Side-chain substitutions in an antibody Fv against a bacterial PC4-domain protein

The starting design is an antibody Fv with no well-defined position on its target, a bacterial transcriptional coactivator p15 (PC4) C-terminal domain-containing protein. Every structure and effect on binding described here is a computational prediction, not measured by experiment.

Target sequence: MSQPAIKFRDGCLQVVVWRNTSTEGKTYYTVNPQRSYKTGDDTWKESDSLNGDDLLPMAELLREAYRWIREQKKADAMGRKEADQVTAK

Starting design: VH: QVQLQQWGAGLLKPSETLSLTCAVYGGFSSDYSDSWIRQPPGKGLEWIGEIFQSGNTNYNPSLKSRVTMSVDTSKNQFSLKVSSVTAADTAVYFCARESIGSFGSMVWGKGTTVTVSS VL: QSVLTQPPSASGTPGQRVSISCSGSSSNIGSKSVWWYQQLPGTAPKLLIFFNDKRPSGVPDRFSGSKSGTSASLAISGLRSEDEADYYCAADEGYSNWEVFGTGTKVTVL

A model of the two together, with the target as the first chain:
């Protein structure tokens, strides 16, 4: 199961972090960097392609996402520890 | 068109828990995050928090200790609880839904007036 | 407490240009995009400007936004009576990614 967990944005750039659960029940995170752009008929669309000027701003968003994922992994491990203590009784 | 409908108790006594629910109608096909924003009478907007489909929340630090948000994706609903209310929590409460990856696509509810009696 | 500061009111006559300032800090406006909302009396807020200076579909081009340093500005050119409303800036705050709103500006058309 894959669900959005958080987003980081700067201008037309967005990084979405997804929380996933494997068939074995293991939690893991995937990341979806996107750039929004406007089409000719007033609609906004997303692309995986970046302009050159987007590279450094996107790197900063990815750094933020990485830090968030690290903290989430610590929290997930703490929750497993507590669950194991309950079930061991 | 996508529409948000809100409901919940509009009159509370101090120390009670405010509980509001928002439902989304009209077919929302993209992934999303959901928010609550409030506006005290005659005052400006205050962002309360947002909740993602994973259940992850992001709250206004000044309200965090009293706020809980939840989602029910099977009913296309999300909810707000504010514990230990006082007169300062009297406001119009708005729900909103924003598409992930589609900036400028936020849809707002019409608002629910909540009054905390003295 | 993070808040974006706006003048409490602004006014003009029909056809004039009105500008609304929004002052923040390096942790919000200085590093993140600015959003502007219009709230007509008795209604929910409506997105007016996103990404500092972009207009959603349906927003007239007489509304424009700009950002410099830790401040942002909304301009309304060719002021009309239907522009009488409250206007709010907003931005994300630091790594917490929570939103802060401006204090709001009531625009009156004389």
């Amino acid at each position: 199961m894959s669900q959005p967990a958080i987003k980081f944005r700067d201008g037309c750039l967005q990084v979405v972090v997804w929380r996933n659960t494997s068939t074995e029940g293991k939690t893991y995170y995937t990341v979806n960097p996107q750039r929004s752009y406007k089409t000719g008929d007033d609609t906004w669309k997303e692309s995986d392609s970046l302009n050159g000027d987007d590279l450094l701003p996107m790197a900063e968003l990815l750094r933020e996402a990485y830090r968030w994922i690290r903290e989430q992994k610590k929290a997930d491990a703490m929750g497993r520890k507590e669950a194991d203590q309950v079930t061991a009784k | 068109q996508v529409q948000l409908q809100q409901w919940g108790a509009g009159l509370l006594k101090p120390s009670e828990t405010l509980s509001l629910t928002c439902a989304v109608y009209g077919g929302f096909s993209s992934d999303y995050s959901d928010s609550w924003i409030r506006q005290p009478p005659g005052k400006g907007l205050e962002w309360i928090g947002e909740i993602f489909q994973s259940g992850n929340t992001n709250y206004n630090p000044s309200l965090k200790s009293r706020v809980t948000m939840s989602v029910d994706t099977s009913k296309n609903q999300f909810s707000l609880k504010v514990s230990s209310v006082t007169a300062a929590d009297t406001a119009v409460y708005f729900c909103a839904r924003e598409s992930i990856g589609s900036f400028g696509s936020m849809v707002w509810g019409k608002g629910t007036t909540v009054t905390v009696s003295s | 407490q993070s808040v974006l500061t706006q003048p409490p009111s602004a006014s003009g006559t029909p056809g004039q240009r009105v500008s609304i300032s929004c002052s923040g800090s390096s942790s919000n406006i200085g590093s993140k995009s600015v959003w502007w909302y219009q709230q007509l009396p008795g209604t929910a807020p409506k997105l007016l400007i996103f990404f500092n200076d972009k207009r959603p579909s349906g927003v007239p081009d007489r509304f424009s936004g700009s950002k410099s340093g830790t401040s942002a500005s909304l301009a309304i050119s060719g002021l009309r009576s239907e522009d009488e409303a409250d206007y709010y800036c907003a931005a994300d705050e630091g790594y917490s990614n929570w939103e802060v709103f401006g204090t709001g500006t009531k625009v009156t058309v004389l």

Antibody residues are marked VH or VL and numbered sequentially along each chain. Each variant is built on and compared with the current lead, the best design so far.

VH S54L, in CDR-H2, is disfavored by the calculation. Neither the serine nor the leucine version can be placed reliably on the target, so contacts cannot explain the difference. The starting design remains the current lead.

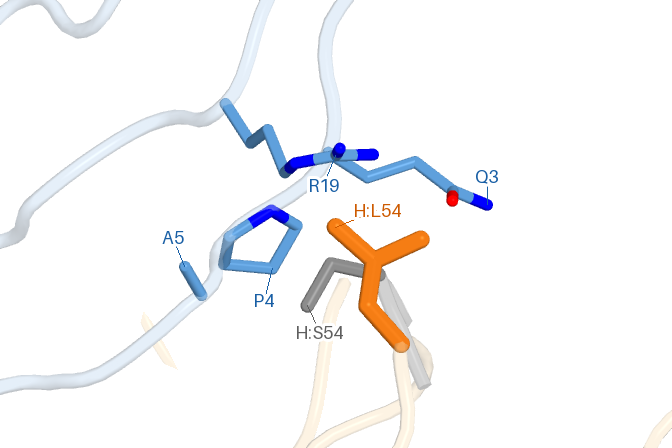
VH S54L near target Q3, P4, A5 and R19, with the old side chain in gray, the new one in orange and target residues in blue. Each close-up shows one of several predicted models, with close polar atoms joined by dashes; the text goes by what most predictions agree on, which may be fewer bonds.

VH F103H, in CDR-H3, is expected to give a stronger binder. The Fv now takes a defined position, with the histidine against target W44. A histidine ring is a reasonable partner for tryptophan, but so is phenylalanine, and this contact alone does not explain the gain. The variant becomes the current lead.

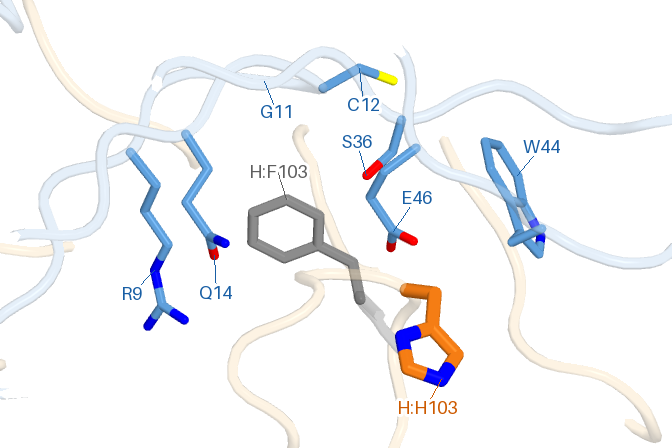
VH F103H, with target residues including S36, W44 and E46.

Together, VH S54K, VH S102T and VL K54R have a strongly negative predicted effect. In the current lead, VH S54 fits against target Q3 and A5 and hydrogen-bonds to the P4 backbone through both its backbone and its side chain. VH S102 grazes target R9 and Q14, while VL K54 rests on target W44. The variant has no reliable placement and is dropped. A long lysine may crowd the site of VH 54, although no single substitution can be blamed.

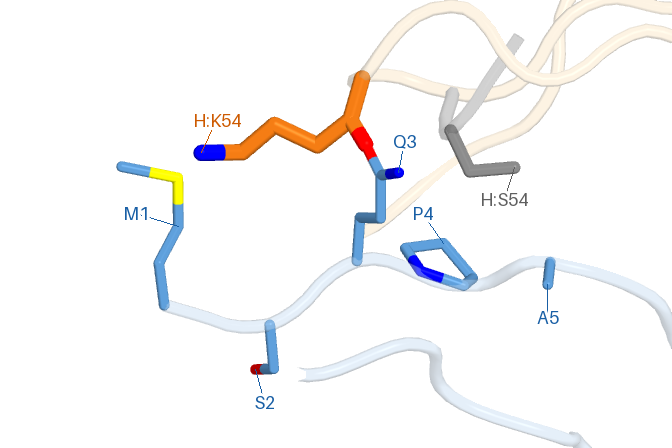
VH S54K beside target residues M1 to A5.

VH S54A is favored by the calculation and is carried forward. Alanine gives up the hydroxyl's hydrogen bond but keeps the backbone bond to target P4, still meets Q3 and A5, and adds contact with R19. Nearby, VH D31 gains contact with target W18 and VH N56 bonds to target Q72, while hydrogen bonds from VH Q53 to target Q3 and from VH N56 to the target A5 backbone disappear. A methyl group seems to let the loop settle more comfortably along this strand.

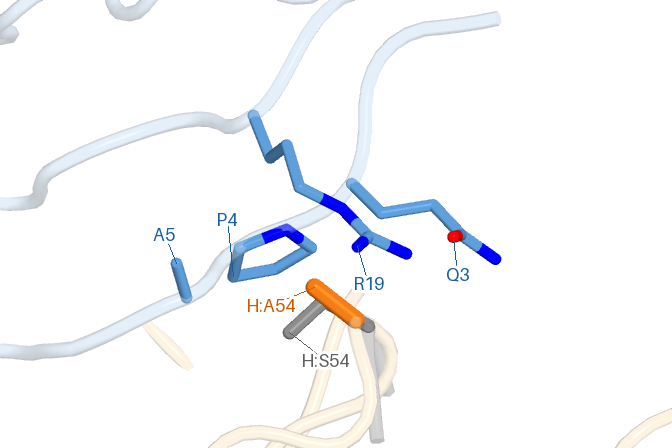
VH S54A with target Q3, P4, A5 and R19.

VH D31S, in CDR-H1, leaves predicted binding about the same. Aspartate lies against target P4 and W18, whereas the shorter serine hardly reaches them, and VH F52 also loses contact with target P4. These contacts appear to contribute little. The current lead keeps aspartate.

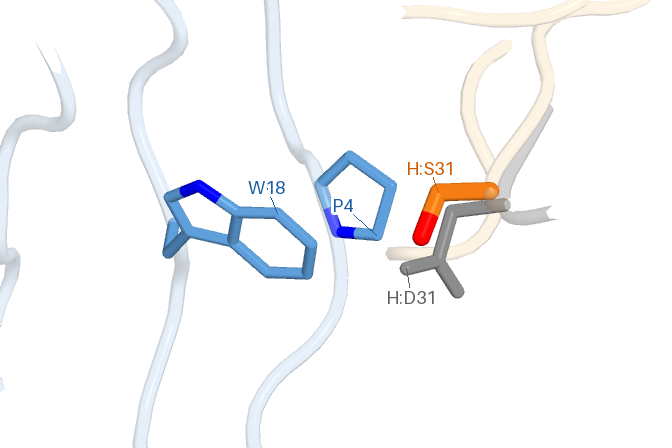
VH D31S with target P4 and W18.

VH G104P is neutral in the calculation and is not adopted. Neither residue makes a lasting target contact, but with proline, VH S102 gains backbone hydrogen bonds to target S36 and E46 and rests against E46. Proline restricts the backbone and may reshape CDR-H3, here without a net benefit.

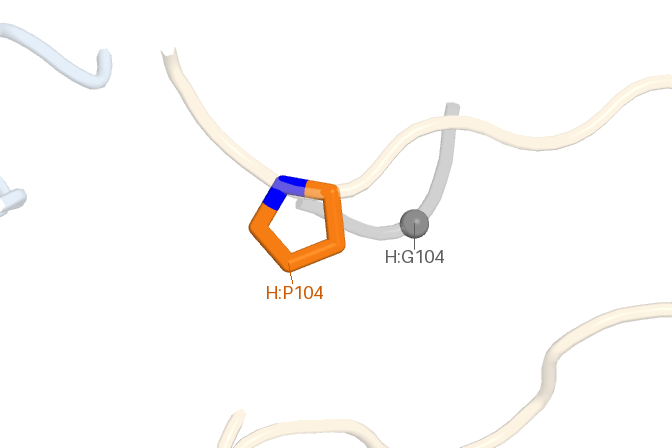
VH G104P, with no target residue close enough to be drawn.

VH A54Q is expected to give a much weaker binder. Alanine's fit among target Q3, A5 and R19, with its backbone bond to P4, gives way to an uncertain placement of the whole Fv. Taken with the leucine and lysine variants, this single substitution suggests that the site has room for only a small side chain. Alanine stays.

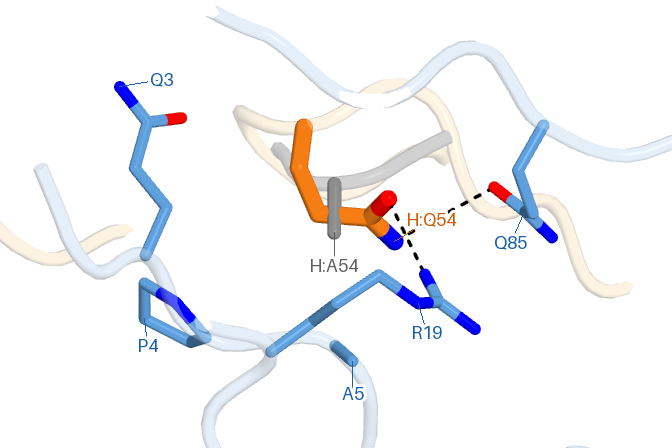
VH A54Q with target Q3, P4, A5, R19 and Q85.

For VH N56I, also in CDR-H2, the predicted effect is strongly negative. Isoleucine preserves the contacts with target A5 and W68 but cannot make asparagine's hydrogen bond to Q72, on a target helix. The site probably needs a polar group as well as packing, and the branched side chain may also fit poorly. Asparagine is retained.

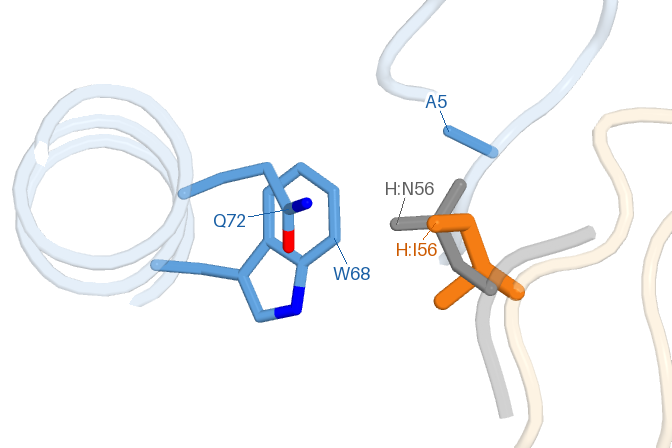
VH N56I with target A5, W68 and Q72.

The combination of VH N56E, VH G101A and VL F50M is expected to bind about as well as the current lead, which stays in place. Glutamate still meets target A5 and W68, and trades the Q72 hydrogen bond for a salt bridge with target R19. VH A101, like glycine, only brushes target K7, Q14 and E46, and methionine at framework position VL 50 maintains the contact with target W44. One polar interaction may be replacing another, though the three effects cannot be separated.

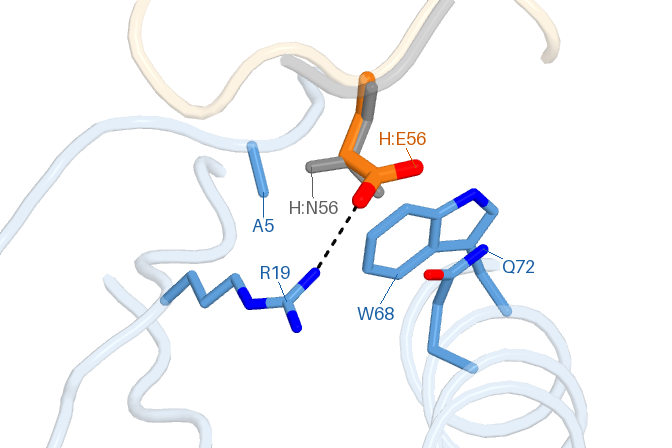
VH N56E with target A5, R19, W68 and Q72.

The calculation disfavors VH N56Y, and it is set aside. Tyrosine lies against target A5, W68 and Q72 but forms no hydrogen bond to Q72, and VH F52 loses contact with target P4. As with isoleucine, packing seems unable to make up for the missing polar interaction.

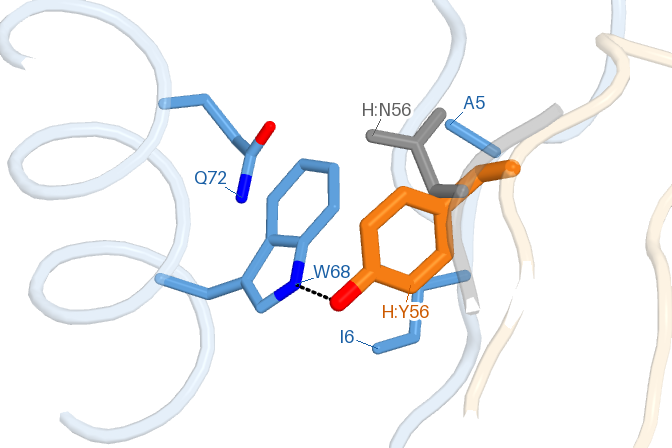
VH N56Y with target A5, I6, W68 and Q72.

VH H103Q has essentially no predicted effect. Histidine rests on target W44, whereas glutamine only skims W44 and E46, and VH S102 gains a backbone hydrogen bond to target E46. The new bond may offset the looser packing. The current lead is unchanged.

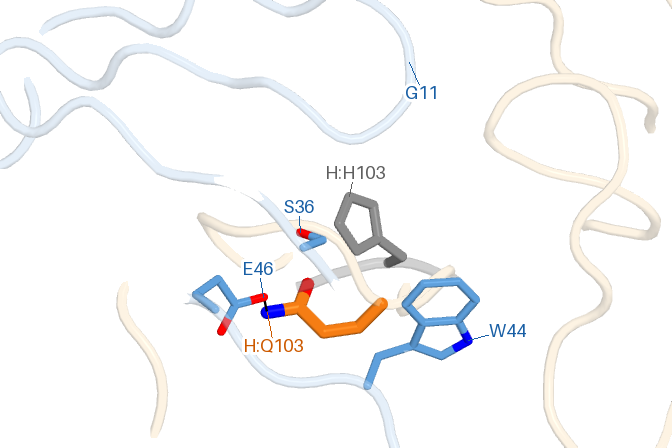
VH H103Q with target G11, S36, W44 and E46.

A variant carrying VH A54R, VH I100T and VL F51I is strongly disfavored by the calculation. It has no settled position on the target and is discarded. In the current lead, VH A54 sits against target Q3, A5 and R19, VH I100 against target P4 and V16, and VL F51 against target G11 and C12. Arginine brings bulk and positive charge near target R19, threonine reduces the nonpolar surface, and isoleucine removes an aromatic ring. Any of these could contribute.

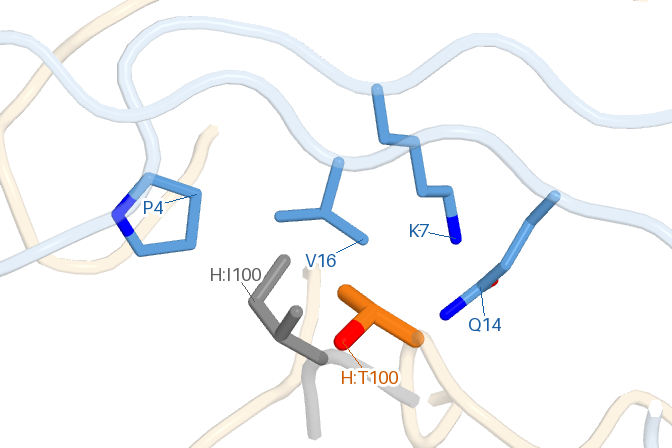
VH I100T with target P4, K7, Q14 and V16.

The predicted effect of VH G101K is positive, making this variant the current lead. Glycine lightly touches target K7, Q14 and E46, and lysine makes similarly faint contact with target Q14, W18, Q34 and E46. Its positive charge may complement target E46, but no salt bridge appears, and the contacts leave the gain largely unexplained.

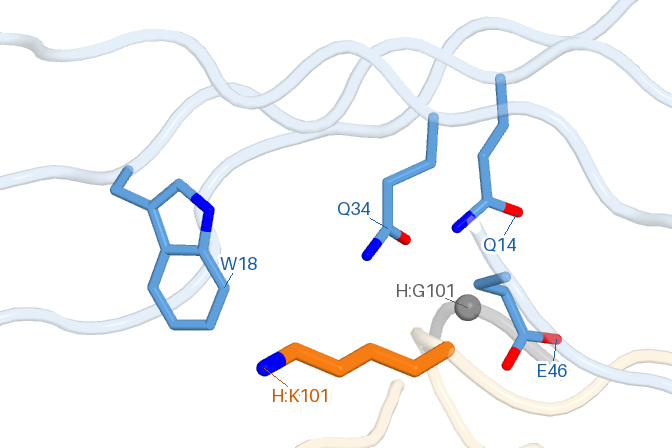
VH G101K with target Q14, W18, Q34 and E46.

The variant with VH H103F, VH G104P and VL D92E is expected to be a stronger binder, and all three substitutions are kept. VH H103, which by now hydrogen-bonds to target S36, returns to a phenylalanine that lies against target W44. VH P104 just reaches target R9. In CDR-L3, VL D92 packs and forms a salt bridge with target R9, whereas glutamate only grazes it.

Elsewhere, VH E98 gains a salt bridge with target K7, the VH K101 backbone bonds to target R9 and Q14, and VH I100 loses its backbone bond to target K7. Since proline alone is neutral and histidine beats phenylalanine in earlier backgrounds, the benefit may reflect a joint rearrangement of CDR-H3. It cannot be assigned to one substitution.

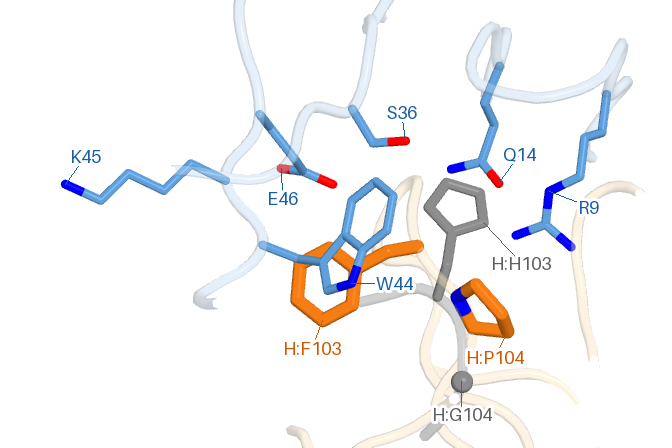
VH H103F and VH G104P, with target residues including R9, S36, W44 and E46.

With VH N56R, VH S102M and VL Y95G, the Fv is expected to be a far weaker binder. It cannot be placed reliably, and the current lead stands. In that lead, VH N56 bonds to target Q72, VH S102 nestles among target Q14, S36 and E46 with hydrogen bonds to E46, and VL Y95 covers target helix residues E60, L61 and E64. Replacing two compact polar side chains with long ones and removing a ring plausibly disturbs all three patches, in unknown proportions.

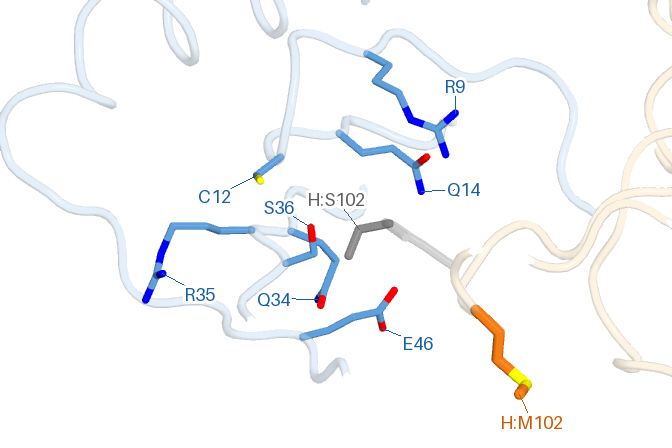
VH S102M, laid onto the earlier design's pose, with target residues including Q14, S36 and E46.

The reversion VH K101G makes little difference in the calculation, so lysine stays. Glycine keeps the backbone hydrogen bond to target Q14 but loses the one to R9. VH E50 replaces VH E98 as the salt-bridge partner of target K7, VH I100 shifts from target V16 to K7, and VH D31 gains contact with target P4 as VH F52 loses it. Lysine's earlier advantage apparently depends on the surrounding residues.

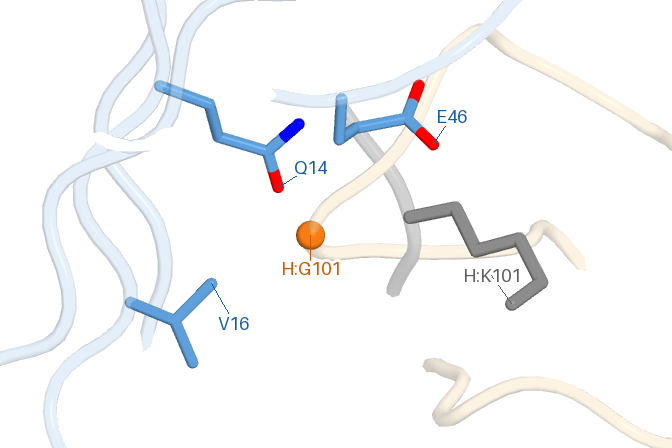
VH K101G with target Q14, V16 and E46.

The calculation heavily disfavors the combination of VH F52D, VH N56S and VL K32D. In the current lead, VH F52 spans target P4, A5, I6 and K7, VH N56 bonds to target Q72, and VL K32 bonds to the backbone of target R9. The variant has no dependable placement. Loss of the aromatic surface, serine's shorter reach and the charge reversal in CDR-L1 are all possible causes.

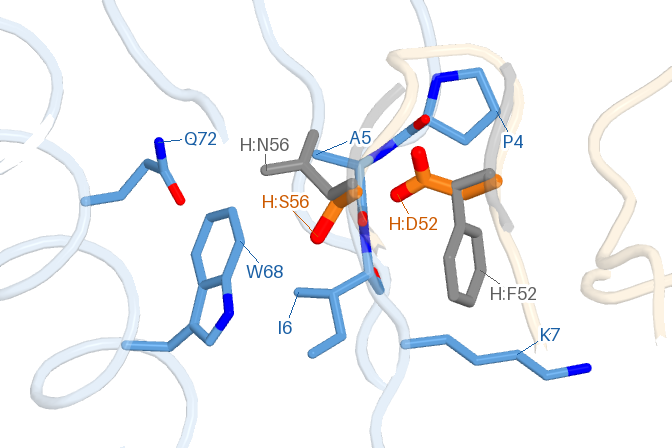
VH F52D and VH N56S, laid onto the earlier design's pose, with target P4 to K7, W68 and Q72.

The best design overall is the lead formed by adding VH H103F, VH G104P and VL D92E. Because VH 103 is again phenylalanine, it differs from the start by VH S54A, VH G101K, VH G104P and VL D92E. It has a confidently modelled interface and is expected to be a much stronger binder than the starting design.

Final design: VH: QVQLQQWGAGLLKPSETLSLTCAVYGGFSSDYSDSWIRQPPGKGLEWIGEIFQAGNTNYNPSLKSRVTMSVDTSKNQFSLKVSSVTAADTAVYFCARESIKSFPSMVWGKGTTVTVSS VL: QSVLTQPPSASGTPGQRVSISCSGSSSNIGSKSVWWYQQLPGTAPKLLIFFNDKRPSGVPDRFSGSKSGTSASLAISGLRSEDEADYYCAAEEGYSNWEVFGTGTKVTVL

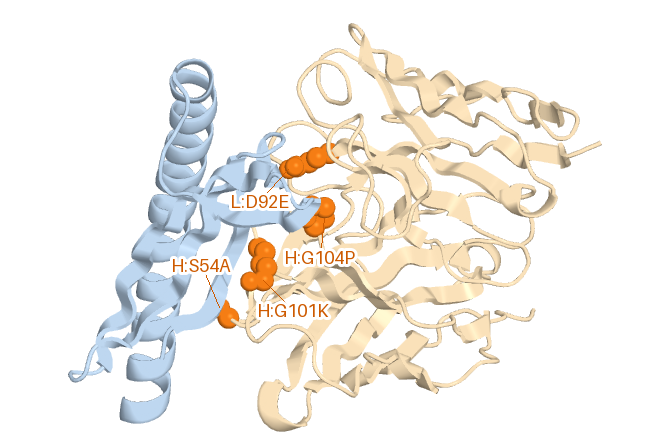
The whole final complex, with the target in pale blue, the binder in pale orange and the side chains that differ from the start as orange spheres.

Against this target, the predictions favor a CDR-H2 that fits closely along the target strand from Q3 to K7. The clearest preferences are for a small residue at VH 54, with alanine the best tried, and a polar residue at VH 56 that can reach target Q72 or perhaps R19. In CDR-H3, the favored model pairs acidic VH E98 with target K7 and R9, nonpolar VH I100 with target P4 and V16, and the small, hydrogen-bonding VH S102 with target E46.

Aromatic residues supply much of the remaining modelled packing, although their individual contributions are less certain: VH F52 on the target strand, VH F103 and VL F50 on target W44, VL F51 on the target G11–C12 loop, and VL Y95 on the target helix. VH 31 tolerates serine, while the preferences at VH 101, 103 and 104 appear flexible or dependent on context. The predictions argue against bulk at VH 54, side chains that pack without a polar bond at VH 56, and combinations that strip aromatic rings from the interface.